# Mutating a nanobody against a RelE/ParE family toxin

The target was a type II toxin-antitoxin system RelE/ParE family toxin from *Oribacterium parvum*.

Target sequence: MTSNYQYNFTKKVETDLDEILSYISIELSNPDAAASFLKDLQAVLASICSVPKIGRIVDNEFLPNREIRKSLVGNYVLYYLPDIKEKRIYVLRILYGRRNLDELVREINHF

Starting nanobody, numbered sequentially: DVQLVESGGGLVQPGGSLRLSCAASESTFGSYPYAWYRQGPGEQRELVAVILTNGVKIYADSVKGRFTISRDNAKNMVYLLMSNLRPEDTAVYYCNRFGRKPWGQGTQVTVSS

This is the structural model for those sequences.
Amino acid sequence: MTSNYQYNFTKKVETDLDEILSYISIELSNPDAAASFLKDLQAVLASICSVPKIGRIVDNEFLPNREIRKSLVGNYVLYYLPDIKEKRIYVLRILYGRRNLDELVREINHF
Amino acid sequence: DVQLVESGGGLVQPGGSLRLSCAASESTFGSYPYAWYRQGPGEQRELVAVILTNGVKIYADSVKGRFTISRDNAKNMVYLLMSNLRPEDTAVYYCNRFGRKPWGQGTQVTVSS
């Protein structure tokens, strides 16, 4: 049985994606890889929307009582928060590897 | 919230062309990437093309070489030029900022002989 969740990107994620896709397309001179990244991202988001708890819980003692999860998209980590009440997936950040987790913690606690 | 209005759809024969338009109400239009999505009957909404803030264009494999995304920051417009249309391109087409709510009503493209 699949869930009927919908995802929302934050403004920060729009910036993340703009930077990631620009980097792959221009700095790596690999527009085909940028298209593959988008295809993979769409597939990962579809899986999360079908099974909201499919991603691993982020194990960080400084996070509040939120169930923040992560999934991989290529070499990037997609951080998200399921909202069971509203049946929404809030995509919080897309970051290379596991860098800048402290910044993610601050953004969520500020939220 | 961004208000996005799609237009330019219609009925076209296979091999034909259409240009879709997307009017954005946001005053900071040039600071954001935009995308075209489509949803066929009974299908999930899928990404078709993206135009980044720096003008880089990225396409799904199914439309590469046939569709061109563009933007006019002076007019707050995003376009999708569709060429060599096929029946499988039949869908409602939506303009959006990477899937942010709300979605517009979309514009229907029907490719049929």
């Amino acid at each position: 049985m699949t869930s009927n969740y919908q995802y929302n990107f934050t403004k920060k994620v729009e910036t993340d994606l703009d930077e990631i896709l620009s980097y792959i397309s221009i700095e790596l001179s690999n527009p085909d890889a940028a298209a593959s990244f988008l295809k993979d991202l769409q597939a990962v988001l579809a899986s999360i929307c079908s099974v909201p708890k499919i991603g691993r819980i982020v194990d960080n003692e400084f996070l509040p009582n939120r169930e923040i999860r992560k999934s991989l998209v290529g070499n990037y980590v997609l951080y998200y928060l399921p909202d069971i009440k509203e049946k929404r997936i809030y995509v919080l950040r897309i970051l290379y590897g596991r860098r800048n987790l402290d910044e993610l913690v601050r953004e969520i606690n500020h939220f | 919230d961004v208000q996005l209005v799609e237009s330019g759809g219609g009925l076209v024969q296979p091999g034909g062309s259409l240009r879709l338009s997307c009017a954005a109400s946001e005053s900071t239009f040039g600071s954001y990437p935009y995308a075209w999505y489509r949803q066929g009957p009974g299908e999930q909404r899928e990404l078709v093309a993206v135009i980044l803030t720096n003008g880089v264009k990225i396409y799904a494999d199914s439309v590469k070489g046939r569709f061109t995304i563009s933007r006019d920051n002076a007019k707050n417009m995003v376009y999708l030029l569709m060429s060599n249309l096929r029946p499988e391109d039949t869908a409602v087409y939506y303009c959006n900022r990477f899937g942010r709510k709300p979605w517009g009503q979309g514009t229907q493209v029907t490719v049929s002989s």

Every structure and effect described here came from computational prediction, not measurement.

## 1. V50→L and L52→F

Together, V50→L and L52→F in CDR2 were predicted to weaken binding greatly. V50 had rested against target L38, and L52 against target D18, L21 and S22. The variant could not be placed reliably, perhaps because the larger side chains crowded these helical surfaces. The starting nanobody remained the working design.

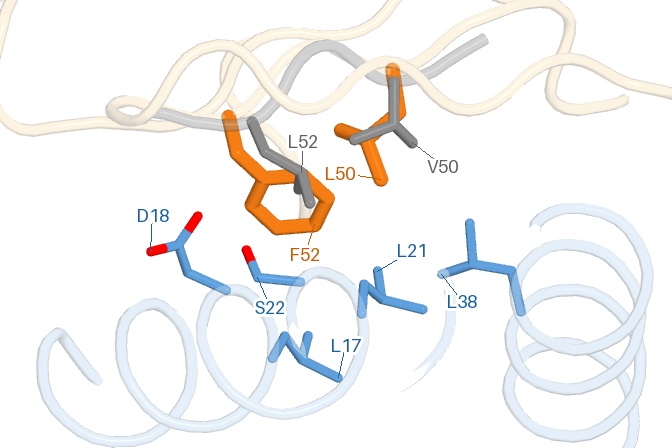
V50→L and L52→F near target D18, L21, S22 and L38, with old side chains gray, new ones orange and target residues blue. Each close-up shows one of several predicted models, with close polar atoms joined by dashes; the text goes by what most predictions agree on, which may be fewer bonds.

## 2. Y34→R and K101→P

Y34→R in CDR1 and K101→P in CDR3 left predicted binding about the same and were not kept. Neither residue at 34 made steady contact. Proline kept lysine's contact with target N8 but lost its hydrogen bond to target Q6, a cost possibly offset by removing a positive charge beside target R88.

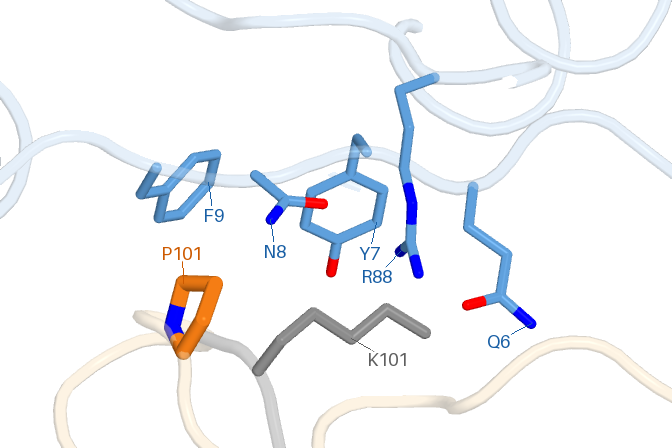
K101→P near target Q6, N8 and R88.

## 3. R97→K and G99→F

Predicted binding weakened with the CDR3 mutations R97→K and G99→F. F99 reached target F9, L38, L41, Q42 and L45, but lysine, although still positive, lost arginine's salt bridge to target E14. Either that loss or the replacement of a flexible glycine may have outweighed the added packing.

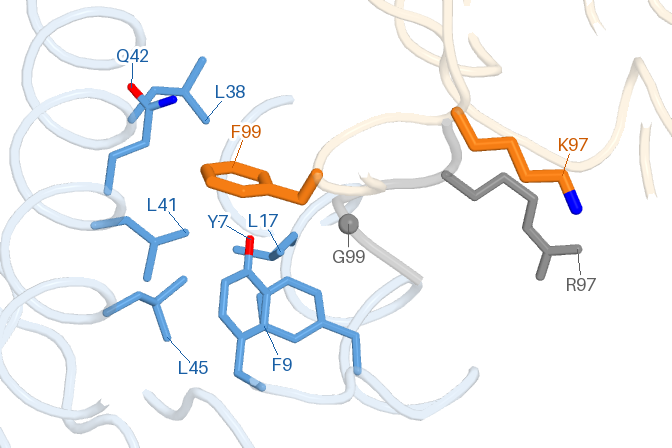
R97→K and G99→F with target F9, L38, L41 and L45.

## 4. R97→N and F98→K

R97→N with F98→K was predicted to weaken binding sharply. No dependable complex emerged. The pair removed the charge facing target E14 and put a lysine where phenylalanine had covered target F9, L17 and L21, a hydrophobic patch probably ill suited to burying a charge.

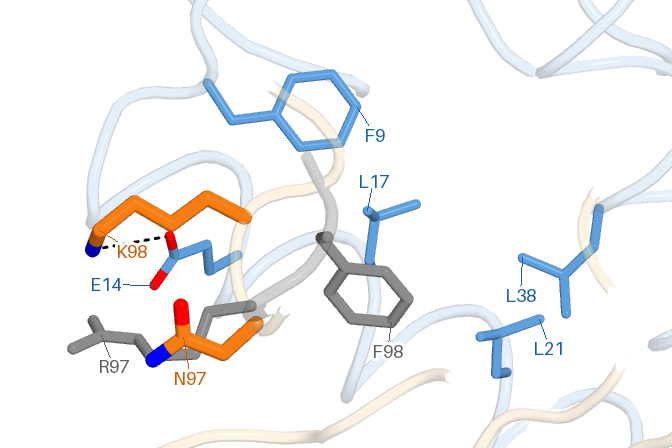
R97→N and F98→K with target F9, E14, L17 and L21.

## 5. P33→V and L52→I

Combining P33→V in CDR1 with L52→I weakened predicted binding. Valine, like proline, only grazed the target. I52 held target L21 and S22 but lost D18, and binder Y32 left target K11. Isoleucine branches closer to the backbone than leucine and may have fitted less well, though neither mutation was tested alone.

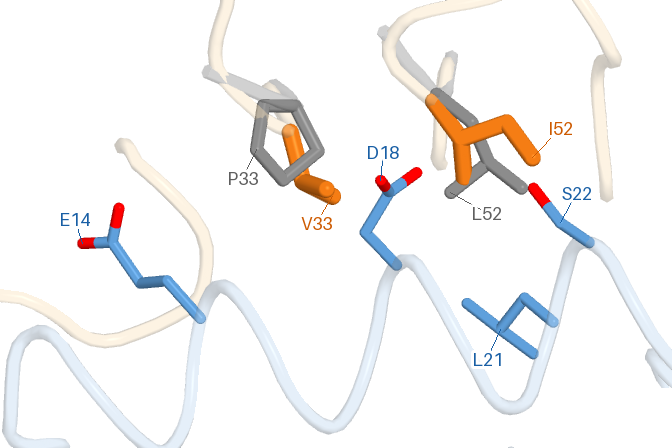
P33→V and L52→I near target E14, D18, L21 and S22.

## 6. L52→Y and I58→S

The CDR2 pair L52→Y and I58→S was predicted to weaken binding severely. I58 had lain across target L21, A34, A35 and L38, a nonpolar surface that small, polar serine would cover poorly. Tyrosine may also have been too bulky at 52, but the modelled arrangement was too uncertain to tell.

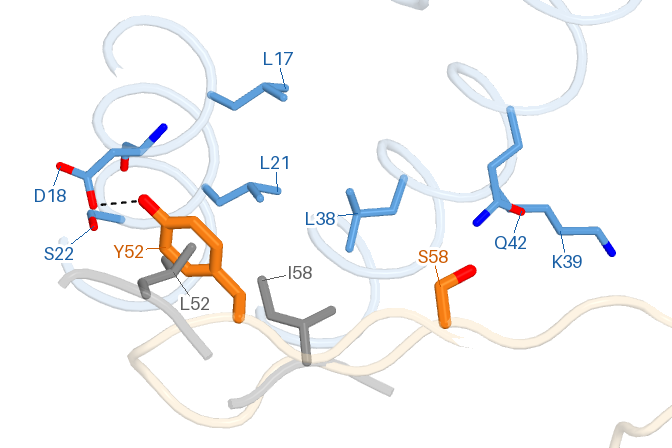
L52→Y and I58→S with target D18, L21, S22 and L38.

## 7. Y32→H and R100→W

Y32→H in CDR1 and R100→W in CDR3 were predicted to strengthen binding, and both entered the working design. Position 32 switched its hydrogen bond from target K11 to E14. Tryptophan replaced arginine's salt bridge to target E14 with a hydrogen bond and spread its packing from F9 and E14 onto T10 and K11. Either change could have supplied the gain.

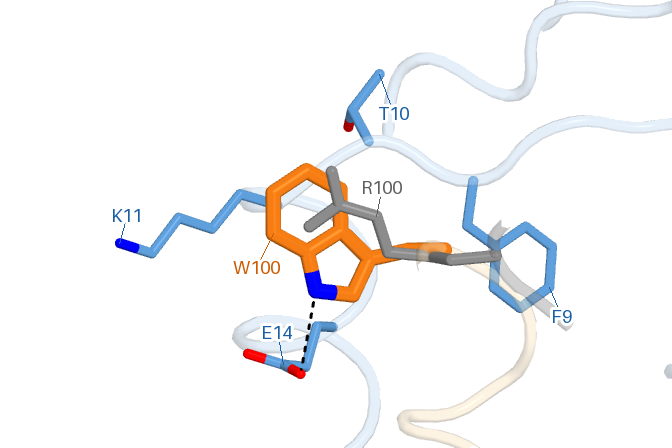
R100→W beside target F9, T10, K11 and E14.

## 8. L52→R and T53→N

Against the new working design, L52→R and T53→N in CDR2 greatly weakened predicted binding. L52 had touched target L21 and S22, while T53 had hydrogen-bonded to target D18 through both backbone and side chain. Longer polar residues may have disrupted this close fit, though the variant's contacts could not be established.

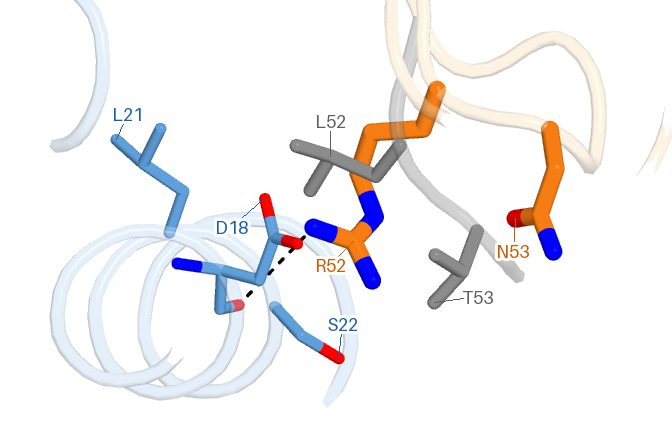
L52→R and T53→N with target D18, L21 and S22.

## 9. N54→L and I58→K

A large drop in predicted binding followed N54→L and I58→K in CDR2, leaving no trustworthy pose. Leucine's side chain could not reproduce the hydrogen bond from N54 to target S22. Lysine, like serine earlier, probably matched the nonpolar surface under I58 poorly.

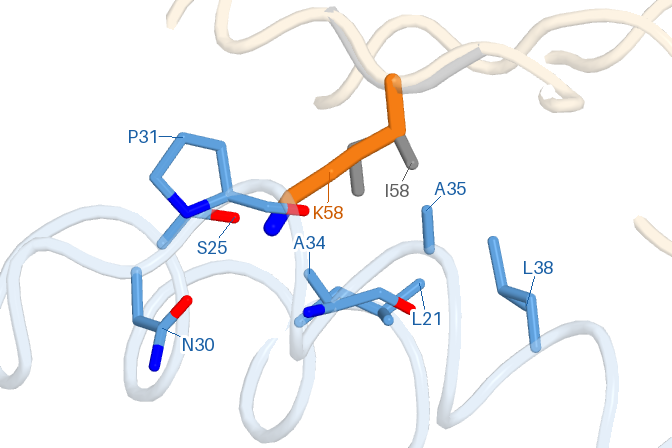
I58→K, laid onto the earlier design's pose, near target L21, A34, A35 and L38.

## 10. T53→R and F98→D

The variant carrying T53→R and F98→D was predicted to bind far more weakly. Its placement was unresolved, but arginine plausibly disturbed threonine's hydrogen bonds to target D18. Aspartate also brought a charge to a position that had faced hydrophobic target F9, L17 and L21, with acidic E14 nearby.

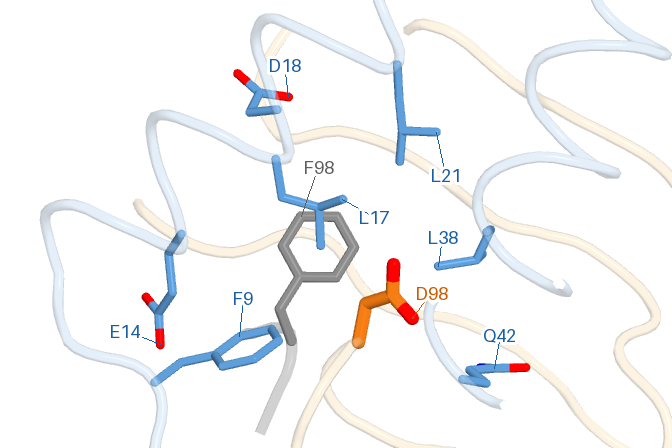
F98→D with target F9, E14, L17 and L21.

## 11. W100→Q and K101→P

Predicted binding strengthened with W100→Q and K101→P, and both were carried forward. Glutamine gave up tryptophan's packing on target T10, K11 and E14 to lie along the strand at Y7, N8 and F9. It hydrogen-bonded to the backbone of target F9 as well as to E14. P101 touched target Q6, whereas K101 had by then lost steady contact. A closer match to the strand may explain the gain.

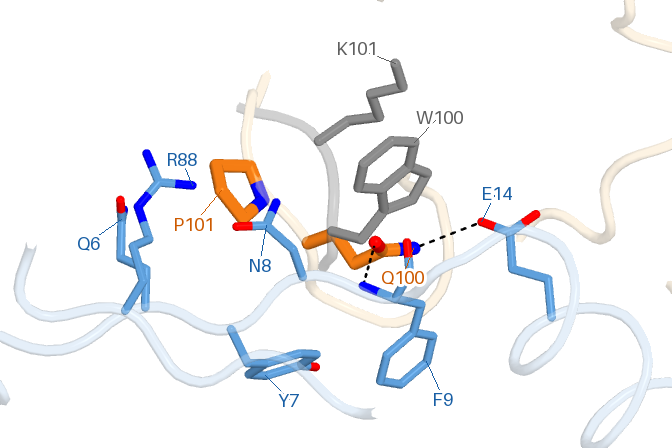
W100→Q and K101→P near target Q6, Y7, N8 and F9, with the old binder laid onto the new pose.

## 12. P33→I and F98→L

P33→I paired with F98→L was predicted to strengthen binding, and both joined the working design. Where proline had only brushed the helix, I33 packed against target L17 and D18 and made a backbone hydrogen bond to E14. L98 retained target Y7 and F9 but relinquished L17, L21 and L38, while binder Q100 lost its bond to target E14. Isoleucine's reach and backbone NH, which proline lacks, may have more than compensated.

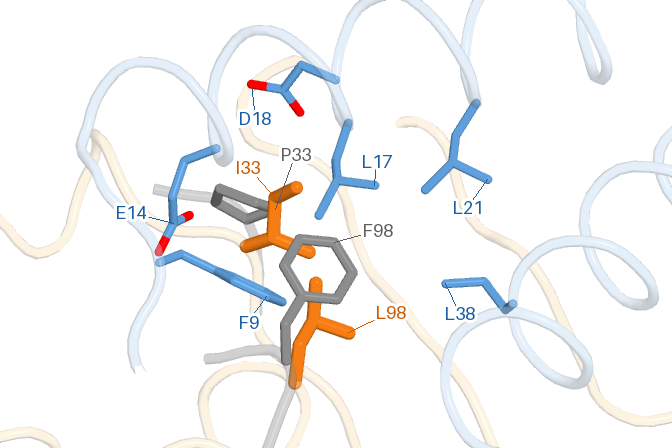
P33→I and F98→L near target F9, E14, L17 and D18.

## 13. L52→R and Q100→H

With L52→R and Q100→H, predicted binding became much weaker. R52 gained a salt bridge to target D18, and H100 kept the hydrogen bond to target F9 while losing Y7. However, binder I33 and T53 lost their backbone hydrogen bonds to target E14 and D18, respectively. Accommodating arginine may have unsettled its neighbours.

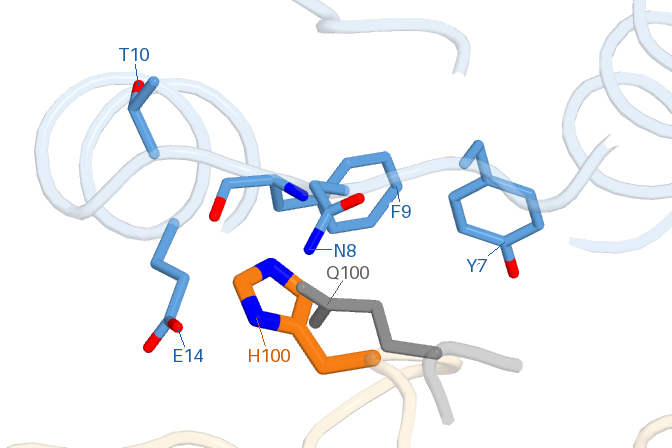
Q100→H beside target Y7, N8 and F9.

## 14. H32→L and G99→L

H32→L and G99→L were predicted to weaken binding. L32 lost histidine's hydrogen bond to target E14. L99 gained packing on target F9, L41 and Q42 and a backbone bond to Y7, but binder I33 and L98 lost their own backbone bonds. As in variant 3, filling position 99 may have cost interactions elsewhere.

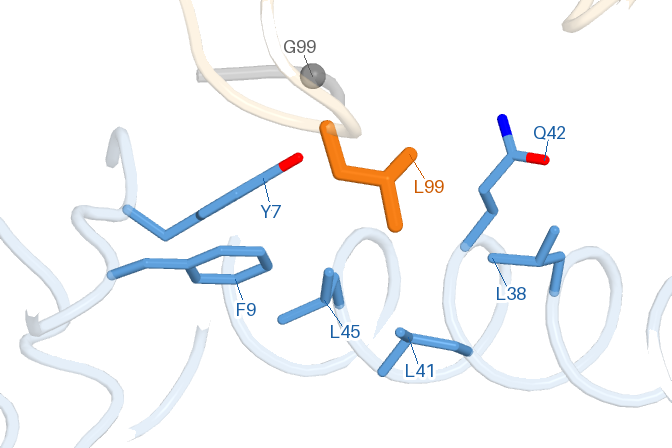
G99→L near target Y7, F9, L41 and Q42.

## 15. S31→N and V56→I

Predicted binding was essentially unchanged by S31→N in CDR1 and V56→I in CDR2, so neither was adopted. Position 31 stayed at the fringe of the interface. I56 touched target S22 as well as I26, and binder Q100 regained its bond to target E14, without evident benefit.

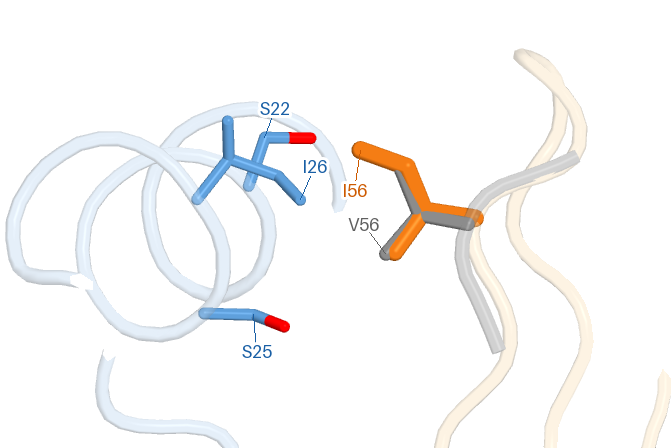
V56→I beside target S22, S25 and I26.

## 16. V56→I and Q100→I

Pairing V56→I with Q100→I weakened predicted binding. I56 made the same contacts as in the previous, neutral variant, which pointed to position 100. Isoleucine still touched target Y7 and F9 but lost N8 and, having no side-chain amide, the hydrogen bond to the F9 backbone.

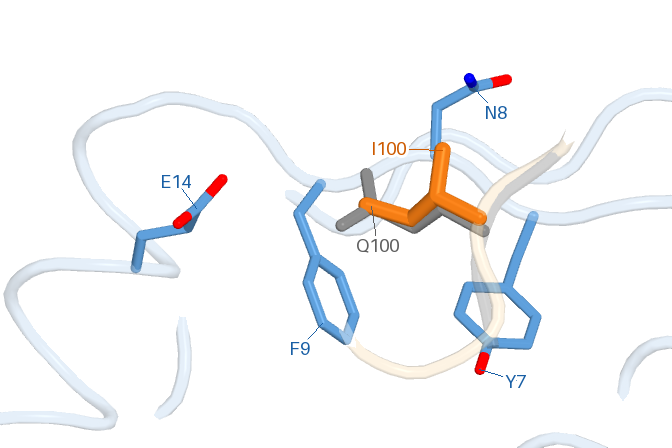
Q100→I near target Y7, N8, F9 and E14.

## The final design and what the target wants

The best design was variant 12, carrying Y32→H, P33→I, F98→L, R100→Q (by way of W) and K101→P. It was predicted to bind far more strongly than the start, with a confidently modelled interface.

Final sequence: DVQLVESGGGLVQPGGSLRLSCAASESTFGSHIYAWYRQGPGEQRELVAVILTNGVKIYADSVKGRFTISRDNAKNMVYLLMSNLRPEDTAVYYCNRLGQPPWGQGTQVTVSS

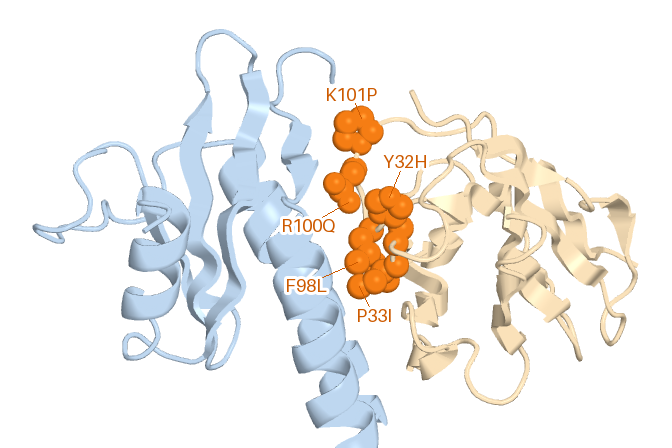
The final complex, with the target pale blue, the binder pale orange and side chains that differ from the start as orange spheres.

The predictions favored leaving CDR2 intact against the target's helices. Binder V50, L52, V56 and I58 supplied aliphatic packing around target L21, I26 and L38, while small, polar T53 and N54 hydrogen-bonded to target D18 and S22. From the framework, L47 also covered target L38, and K64 paired with target D32.

In CDR1, they favored a hydrogen-bonding residue at 32 for target E14 and isoleucine at 33 against target L17. Along the target strand from Q6 to F9, the preferred CDR3 had a hydrophobic residue at 98, glutamine at 100 to bond with the backbone, and proline at 101.

They disfavored variants that replaced L52 or T53, made 58 polar, put a charge at 98 or enlarged G99, even when new contacts appeared. Because mutations always came in pairs, these preferences for individual positions remain inferences.